# A minibinder on the exposed strand of a bacterial monooxygenase

The starting design is a 63-residue minibinder that lays one of its strands alongside a strand of its target, a bacterial flavin-binding monooxygenase family protein. All structures and binding outcomes here are computed, not measured.

Target sequence: MVEKVEPLVKLEGRTLSETWNGAPKAHLGTTIAGFPNFFLLLGPNTGLGHNSVVFMIESQIAHIVNALSYMRRHNITAVEPRAEAQTAFVKQVEEKMQGTVWTSGGCASWYLDSTGRNSTLWPTFTWLFKHRLSRFEPLEYLITG

Starting design: MKKYPYIDEDGNVKYVMIDEEKYSDHPNLVVPKKYADYAYEKFLKEFEVEEIDEGVLLLRKKN

Backbone model:
Amino acid sequence: MVEKVEPLVKLEGRTLSETWNGAPKAHLGTTIAGFPNFFLLLGPNTGLGHNSVVFMIESQIAHIVNALSYMRRHNITAVEPRAEAQTAFVKQVEEKMQGTVWTSGGCASWYLDSTGRNSTLWPTFTWLFKHRLSRFEPLEYLITG
Amino acid sequence: MKKYPYIDEDGNVKYVMIDEEKYSDHPNLVVPKKYADYAYEKFLKEFEVEEIDEGVLLLRKKN
């Protein structure tokens, strides 16, 4: 019998498209609440202008490697970001997008999603992104196994 | 089957259909093909690579 179980599966068959509904969101631009074991390079809010994308990619790879290492050391089957951790991250990004970093950087108007939010760009310095991703913090994640 | 997002080389959100029963038991990494070299250097020996849409790779961790 084919069982359509999402081991993914805190979201009872809801697709990511349905979850995003035109407003992409991710935790650290790398993992998605409701989607265990799913990792993205250059996910929502990791974009820059055409410079420094490699820096963002390397930061995400470091995070993913730390997550995989943690999983191996602790015999964990799956990791998924907690919805509240993702929400807090997205809220921080939105606040910085609206507040202090518009004059320093991003061209937000080219990347607005269907809700009028910039779900593509990282709003502040790339070294802050690197620092934020430099650790895999287990408290931000739901862990299975 | 589920739709899974990725960011194309121009920064646009795109979607691909993935059979999550086939892929849910292992870590999966979705990578724009343009940037695959960085992922290959870090993951090549431990991951199988499949192009799941034009310009999009899925790297699936082997056991």

Binder N28 and V30, in the third strand, form backbone hydrogen bonds with target N37, F39 and L41. On one flank, the binder's first strand meets target W20, F35 and F38. On the other, its helix lies against the target helix bearing I57, I61 and I64. Each mutant is built on and compared with the current lead, initially this design.

## The pairing strand and its surroundings

Problem: How would L29→F change the interaction with the target?

Solution: It is predicted to weaken it. Binder L29, in the pairing strand, rests against target F39 and L41. The mutant cannot be placed reliably, so its contacts are unknown, but a rigid aromatic ring may be too bulky here.

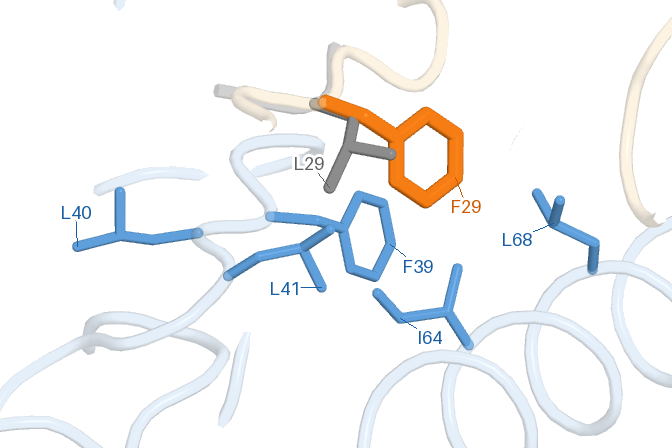
L29→F near target F39, L41 and I64, with the old side chain gray, the new one orange and target residues blue. Here and below, any dashes link polar atoms that lie close in one sampled model; the discussion ignores those that don't recur across predictions.

Problem: Is binding enhanced by M1→Y + P27→A + Y38→A?

Solution: No, predicted binding is diminished. In the lead, binder M1 grazes target K4, P27 meets target L68, and Y38 in the helix covers target V54 and I57. The alanines offer less surface to bury, but no dependable pose emerges and no single change can be blamed.

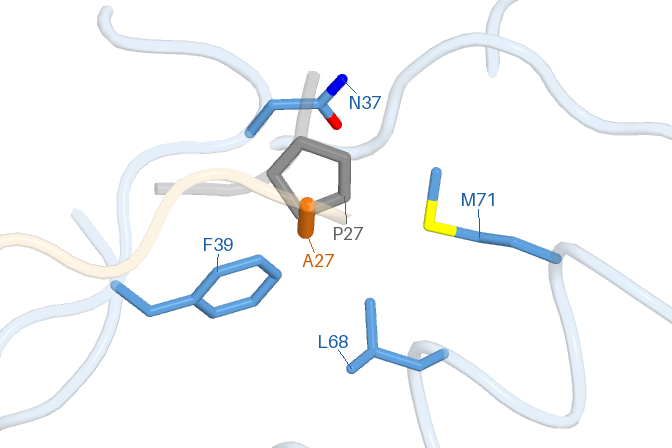
P27→A near target N37, F39, L68 and M71.

Problem: Does K3→Q + Y15→W + P27→R give better affinity than the current lead has?

Solution: No, poorer affinity is predicted. Binder K3 only brushes the target, and Y15 has no lasting contact. Arginine would bring a charge to where P27 meets nonpolar target L68, a plausible cost, though the changes come together and the mutant's placement is uncertain.

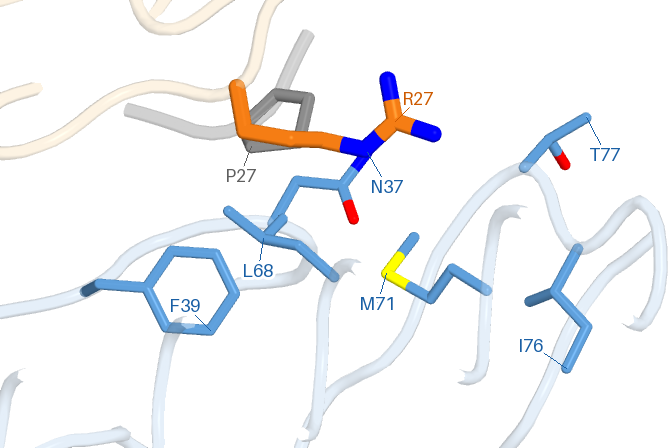
P27→R near target F39, L68, M71 and I76.

Problem: Could you tell me whether the P27→I mutant binds more tightly or more loosely than the current lead?

Solution: Far more tightly, as modelled, and it becomes the lead. Proline reaches only target L68, whereas isoleucine also reaches N37, F39 and M71. Its branched hydrocarbon probably fills a largely nonpolar hollow between the target's strand and helix. The binder shifts, bringing P5 onto target I32 and F35 while giving up E46's salt bridge to target R72.

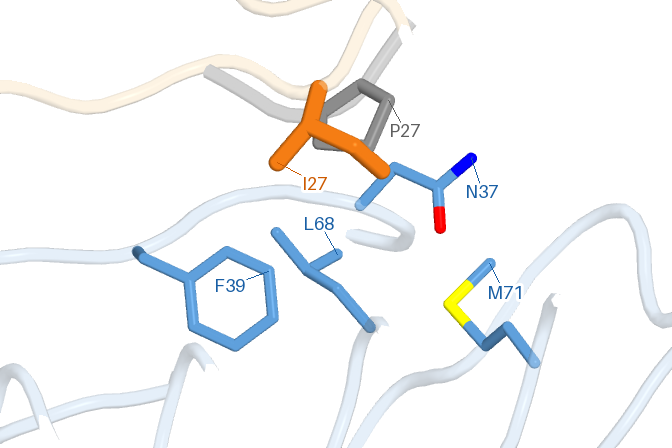
P27→I among target N37, F39, L68 and M71.

## The first and second strands

Problem: I wonder, does K14→Y make this a weaker binder?

Solution: Yes, a far weaker one in the prediction. Neither residue at this second-strand position keeps a target contact, so local contacts do not explain the drop. The pose moves, separating binder K2 from target F35 and binder P5 from target I32.

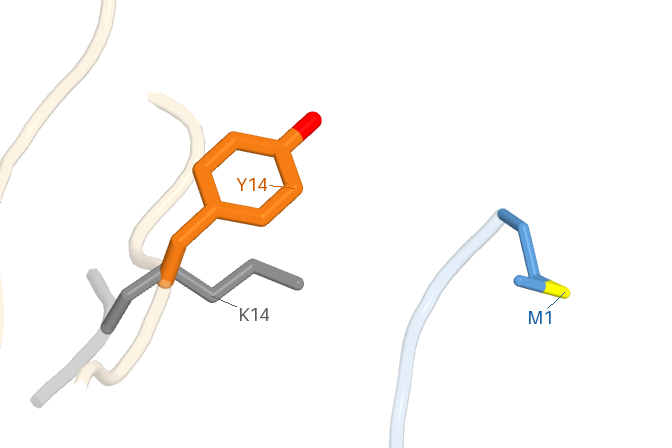
K14→Y with target M1.

Problem: K2→M + P5→D would impair recognition of the target. True?

Solution: True, recognition is predicted to suffer. Binder P5 lies against target W20, I32 and F35, while aspartate instead hydrogen-bonds to target T15, L16 and S17. Binder position 2 leaves target G34 and F35 for L8. The new polar bonds apparently fail to repay the lost packing, though neither change is isolated.

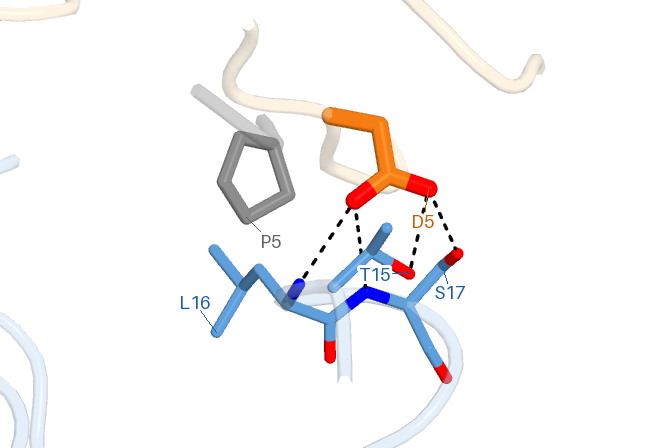
P5→D near target T15, L16 and S17, with the old binder laid onto the new pose.

## The middle of the strand pairing

Problem: How would L29→S change the interaction?

Solution: It is expected to weaken it greatly. Serine hydrogen-bonds to the backbone of target F39 but gives up leucine's packing against target F39 and L41, and the binder shifts. A small polar group probably leaves this greasy surface poorly covered.

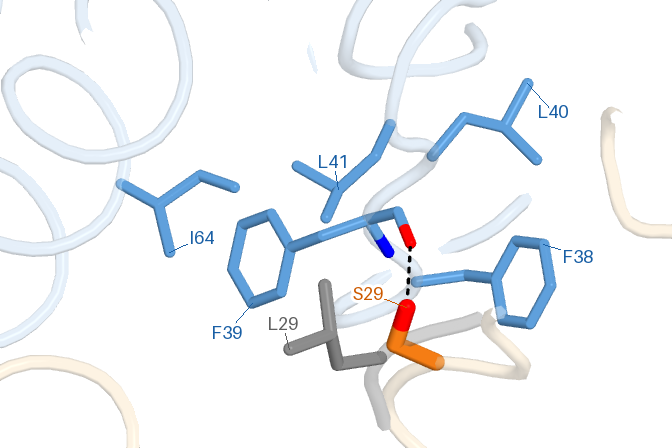
L29→S near target F39, L41 and I64.

Problem: Is binding enhanced by Y6→G + L29→W + A39→I?

Solution: No, computed binding is greatly diminished. In the lead, binder Y6 skims target W20 and L40, and A39 skims target L41. The mutant has no trustworthy pose. Tryptophan may crowd leucine's place at target F39 and L41, and glycine may loosen the first strand, but these effects cannot be separated.

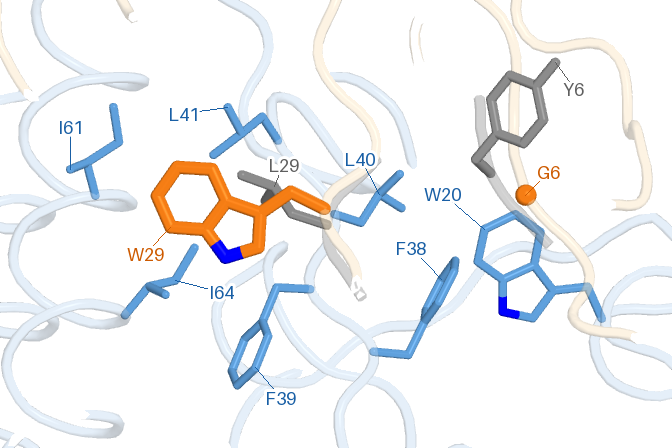
L29→W and Y6→G near target W20, F39, L40 and L41.

Problem: Does V30→F give better affinity than the current lead has?

Solution: No, predicted affinity is far poorer. The backbone bonds to target F39 and L41 survive, but the side chain trades target F38 for L40. Binder K2 and Y4 lose target F35, and P5 loses target W20, suggesting that the larger ring disturbs the first strand's seating.

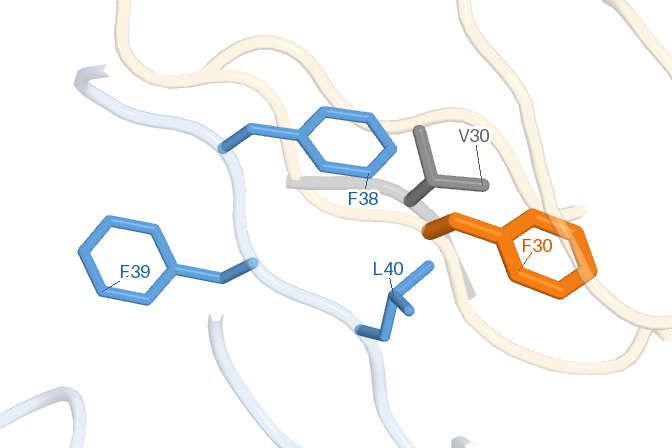
V30→F beside target F38, F39 and L40.

Problem: Would you say that Y6→K + L29→I + L57→F binds more tightly or more loosely than the current lead?

Solution: Far more loosely, by prediction. Binder I29 keeps target F39 and exchanges L41 for I64, while neither K6 nor F57 holds a target contact. The binder shifts, and its Y4 leaves target F35 and F38. That lost aromatic packing may matter, but which change causes it is unclear.

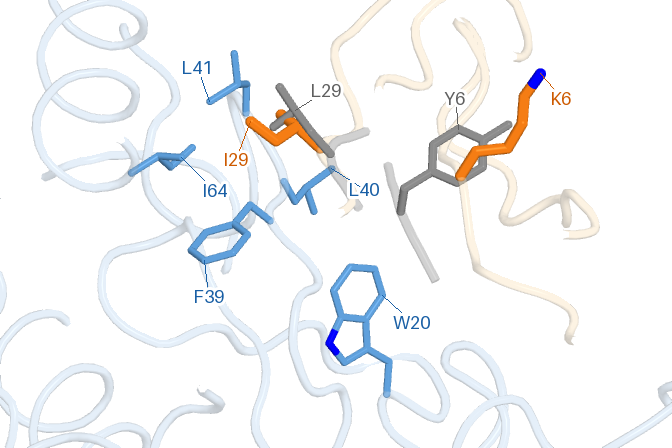
L29→I and Y6→K near target W20, F39, L41 and I64.

## The flanks of the strand pairing

Problem: Might you tell me if I27→V + Y38→M makes a weaker binder?

Solution: Not weaker, just about equivalent as modelled, so the lead stays. Valine keeps target N37, F39 and L68 but falls short of M71. Methionine in the binder helix loses tyrosine's hydrogen bond to target E58 and lies against V54 and I57. Both changes may be tolerated, or their effects may cancel.

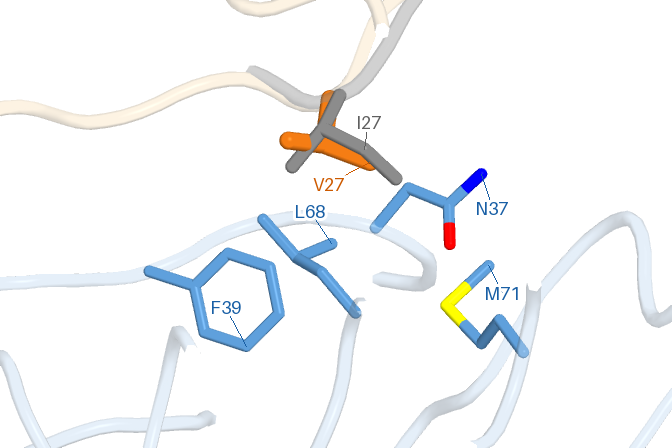
I27→V among target N37, F39, L68 and M71.

Problem: I7→L + N12→G would impair recognition. True?

Solution: True, poorer recognition is expected. Binder I7, in the first strand, spans target W20 and P44, but leucine retains only W20, and binder P5 and V13 lose that tryptophan. Isoleucine's branching may fit better. Position 12 has no steady contact either way, though glycine could make the second strand more flexible.

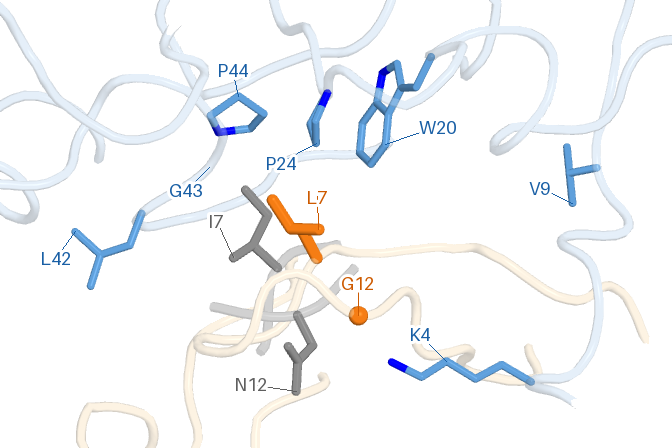
I7→L and N12→G with target W20, P24 and P44.

Problem: How would Y6→F + K14→L + L29→I change the interaction?

Solution: It would weaken it sharply, according to the prediction. Locally there are gains: binder F6 settles against target W20 and L40, and I29 adds target I64, while L14 stays unengaged. However, the shifted binder loses its K2 and Y4 contacts with target F35, which may outweigh them.

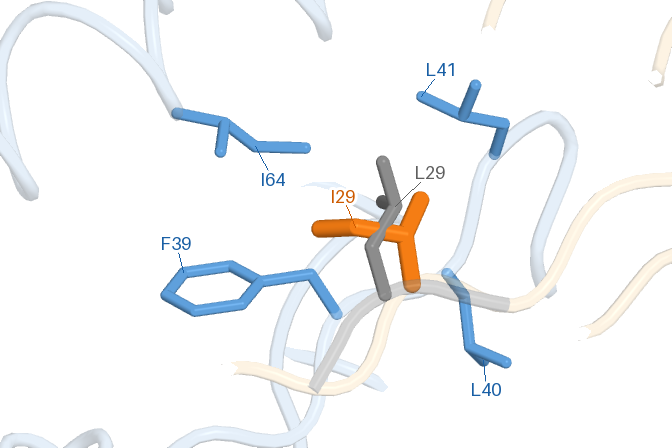
L29→I near target F39, L40, L41 and I64.

Problem: Is binding enhanced by F43→L + K62→E?

Solution: Yes, predicted binding is enhanced, and both changes enter the lead. In the binder helix, F43 presses on target I61 and I64, whereas leucine only grazes I61. Elsewhere, binder Y15 gains target T19 and Y38 gains target V54. A smaller side chain may let its neighbours settle, and glutamate may suit nearby target R72 better than lysine does, although both barely reach it. Neither change can take sole credit.

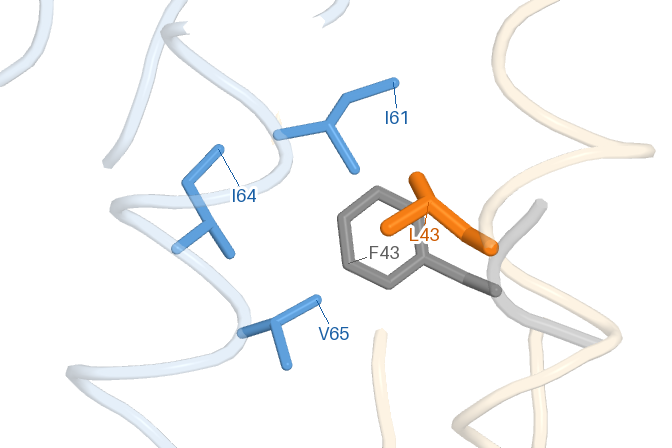
F43→L facing target I61, I64 and V65.

Problem: Does K2→G + N28→M give better affinity than the current lead has?

Solution: No, computed affinity is far poorer. Binder M28 preserves the backbone pairing and adds contact with target F38. Glycine, however, has no side chain to replace K2 against target F35, and binder Y4 loses target F35 and F38. Methionine may compete with Y4 for space, or glycine may unsettle the first strand.

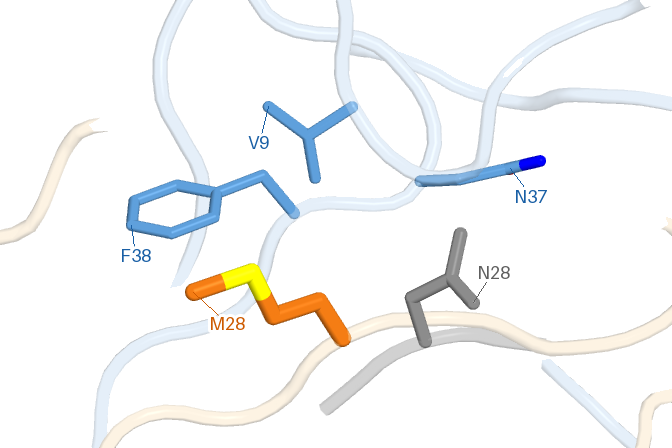
N28→M near target V9, N37 and F38.

## Facing the target helix

Problem: Could you say whether L29→I + L59→F + E62→K binds more tightly or more loosely than the current lead?

Solution: More tightly, as predicted, and this mutant becomes the lead, with lysine restored at 62. Binder I29 keeps target F39 but drops L40 and L41, and fifth-strand positions 59 and 62 lose their faint contacts. The gain may come from resettling, as binder I18, V30 and L43 pick up target F38, L40 and I61, respectively. L29→I also appears in much weaker mutants, so its own contribution is unresolved.

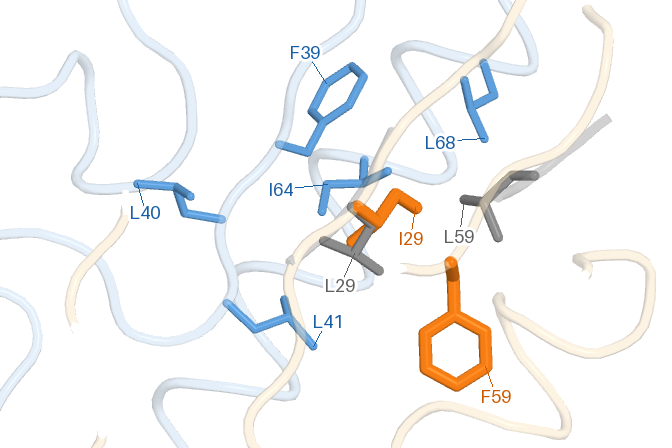
L29→I and L59→F near target F39, L41, I64 and L68.

Problem: I wonder, does L43→M make this a weaker binder?

Solution: Not weaker, just equivalent in the prediction, and the lead keeps leucine. Methionine retains target I61 and I64 and extends to L41 and V65. The wider reach brings no clear benefit, perhaps because ordering a flexible side chain has its own cost.

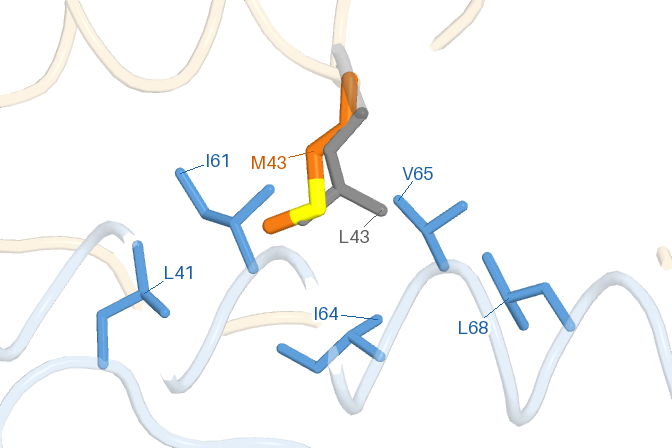
L43→M among target L41, I61, I64 and V65.

Problem: I27→P would impair recognition. True?

Solution: True, modelled recognition is severely impaired. Proline keeps target L68 but abandons N37, F39 and M71, and binder L43 slips off target I61 and I64. This reversal supports the inference that filling the hollow matters.

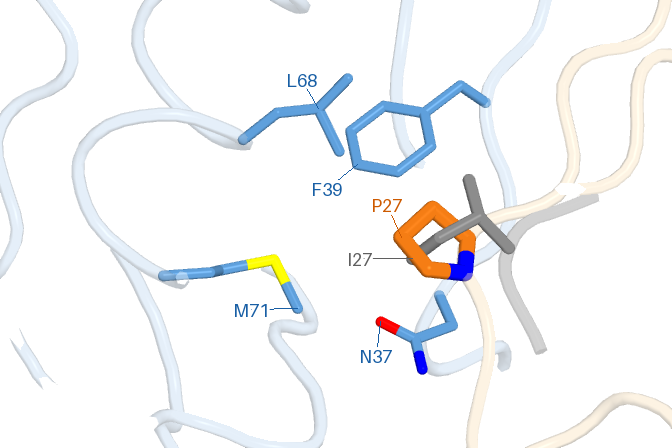
I27→P among target N37, F39, L68 and M71.

## The whole interface

The best design carries P27→I + L29→I + F43→L + L59→F. It is predicted to bind far better than the start, with a confidently modelled interface.

Final design: MKKYPYIDEDGNVKYVMIDEEKYSDHINIVVPKKYADYAYEKLLKEFEVEEIDEGVLLFRKKN

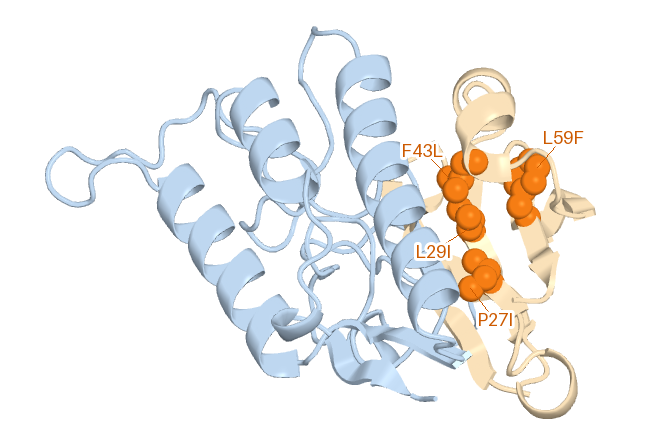
The final complex, with the target pale blue, the binder pale orange and side chains that differ from the start as orange spheres.

The predictions favor a binder that pairs its backbone at positions 28 and 30 with target N37, F39 and L41, then covers the nonpolar surfaces on both sides. The clearest preference is a branched aliphatic residue at binder position 27, against target F39, L68 and M71. Isoleucine far outperforms proline, and valine holds level when accompanied by Y38→M.

At binder position 29, they favor a medium aliphatic residue, leucine or in some settings isoleucine, over an aromatic ring or serine. Valine suits position 30 far better than phenylalanine. At position 43, leucine and methionine serve about equally against target I61 and I64.

On the other flank, the predictions favor keeping binder K2, Y4, P5 and I7 seated around target W20, F35 and F38, since loss of contact with F35 repeatedly accompanies large setbacks. They disfavor bulky rings in the middle of the pairing strand, hydrogen bonds bought at the expense of nonpolar packing, and local gains that pull the first strand away.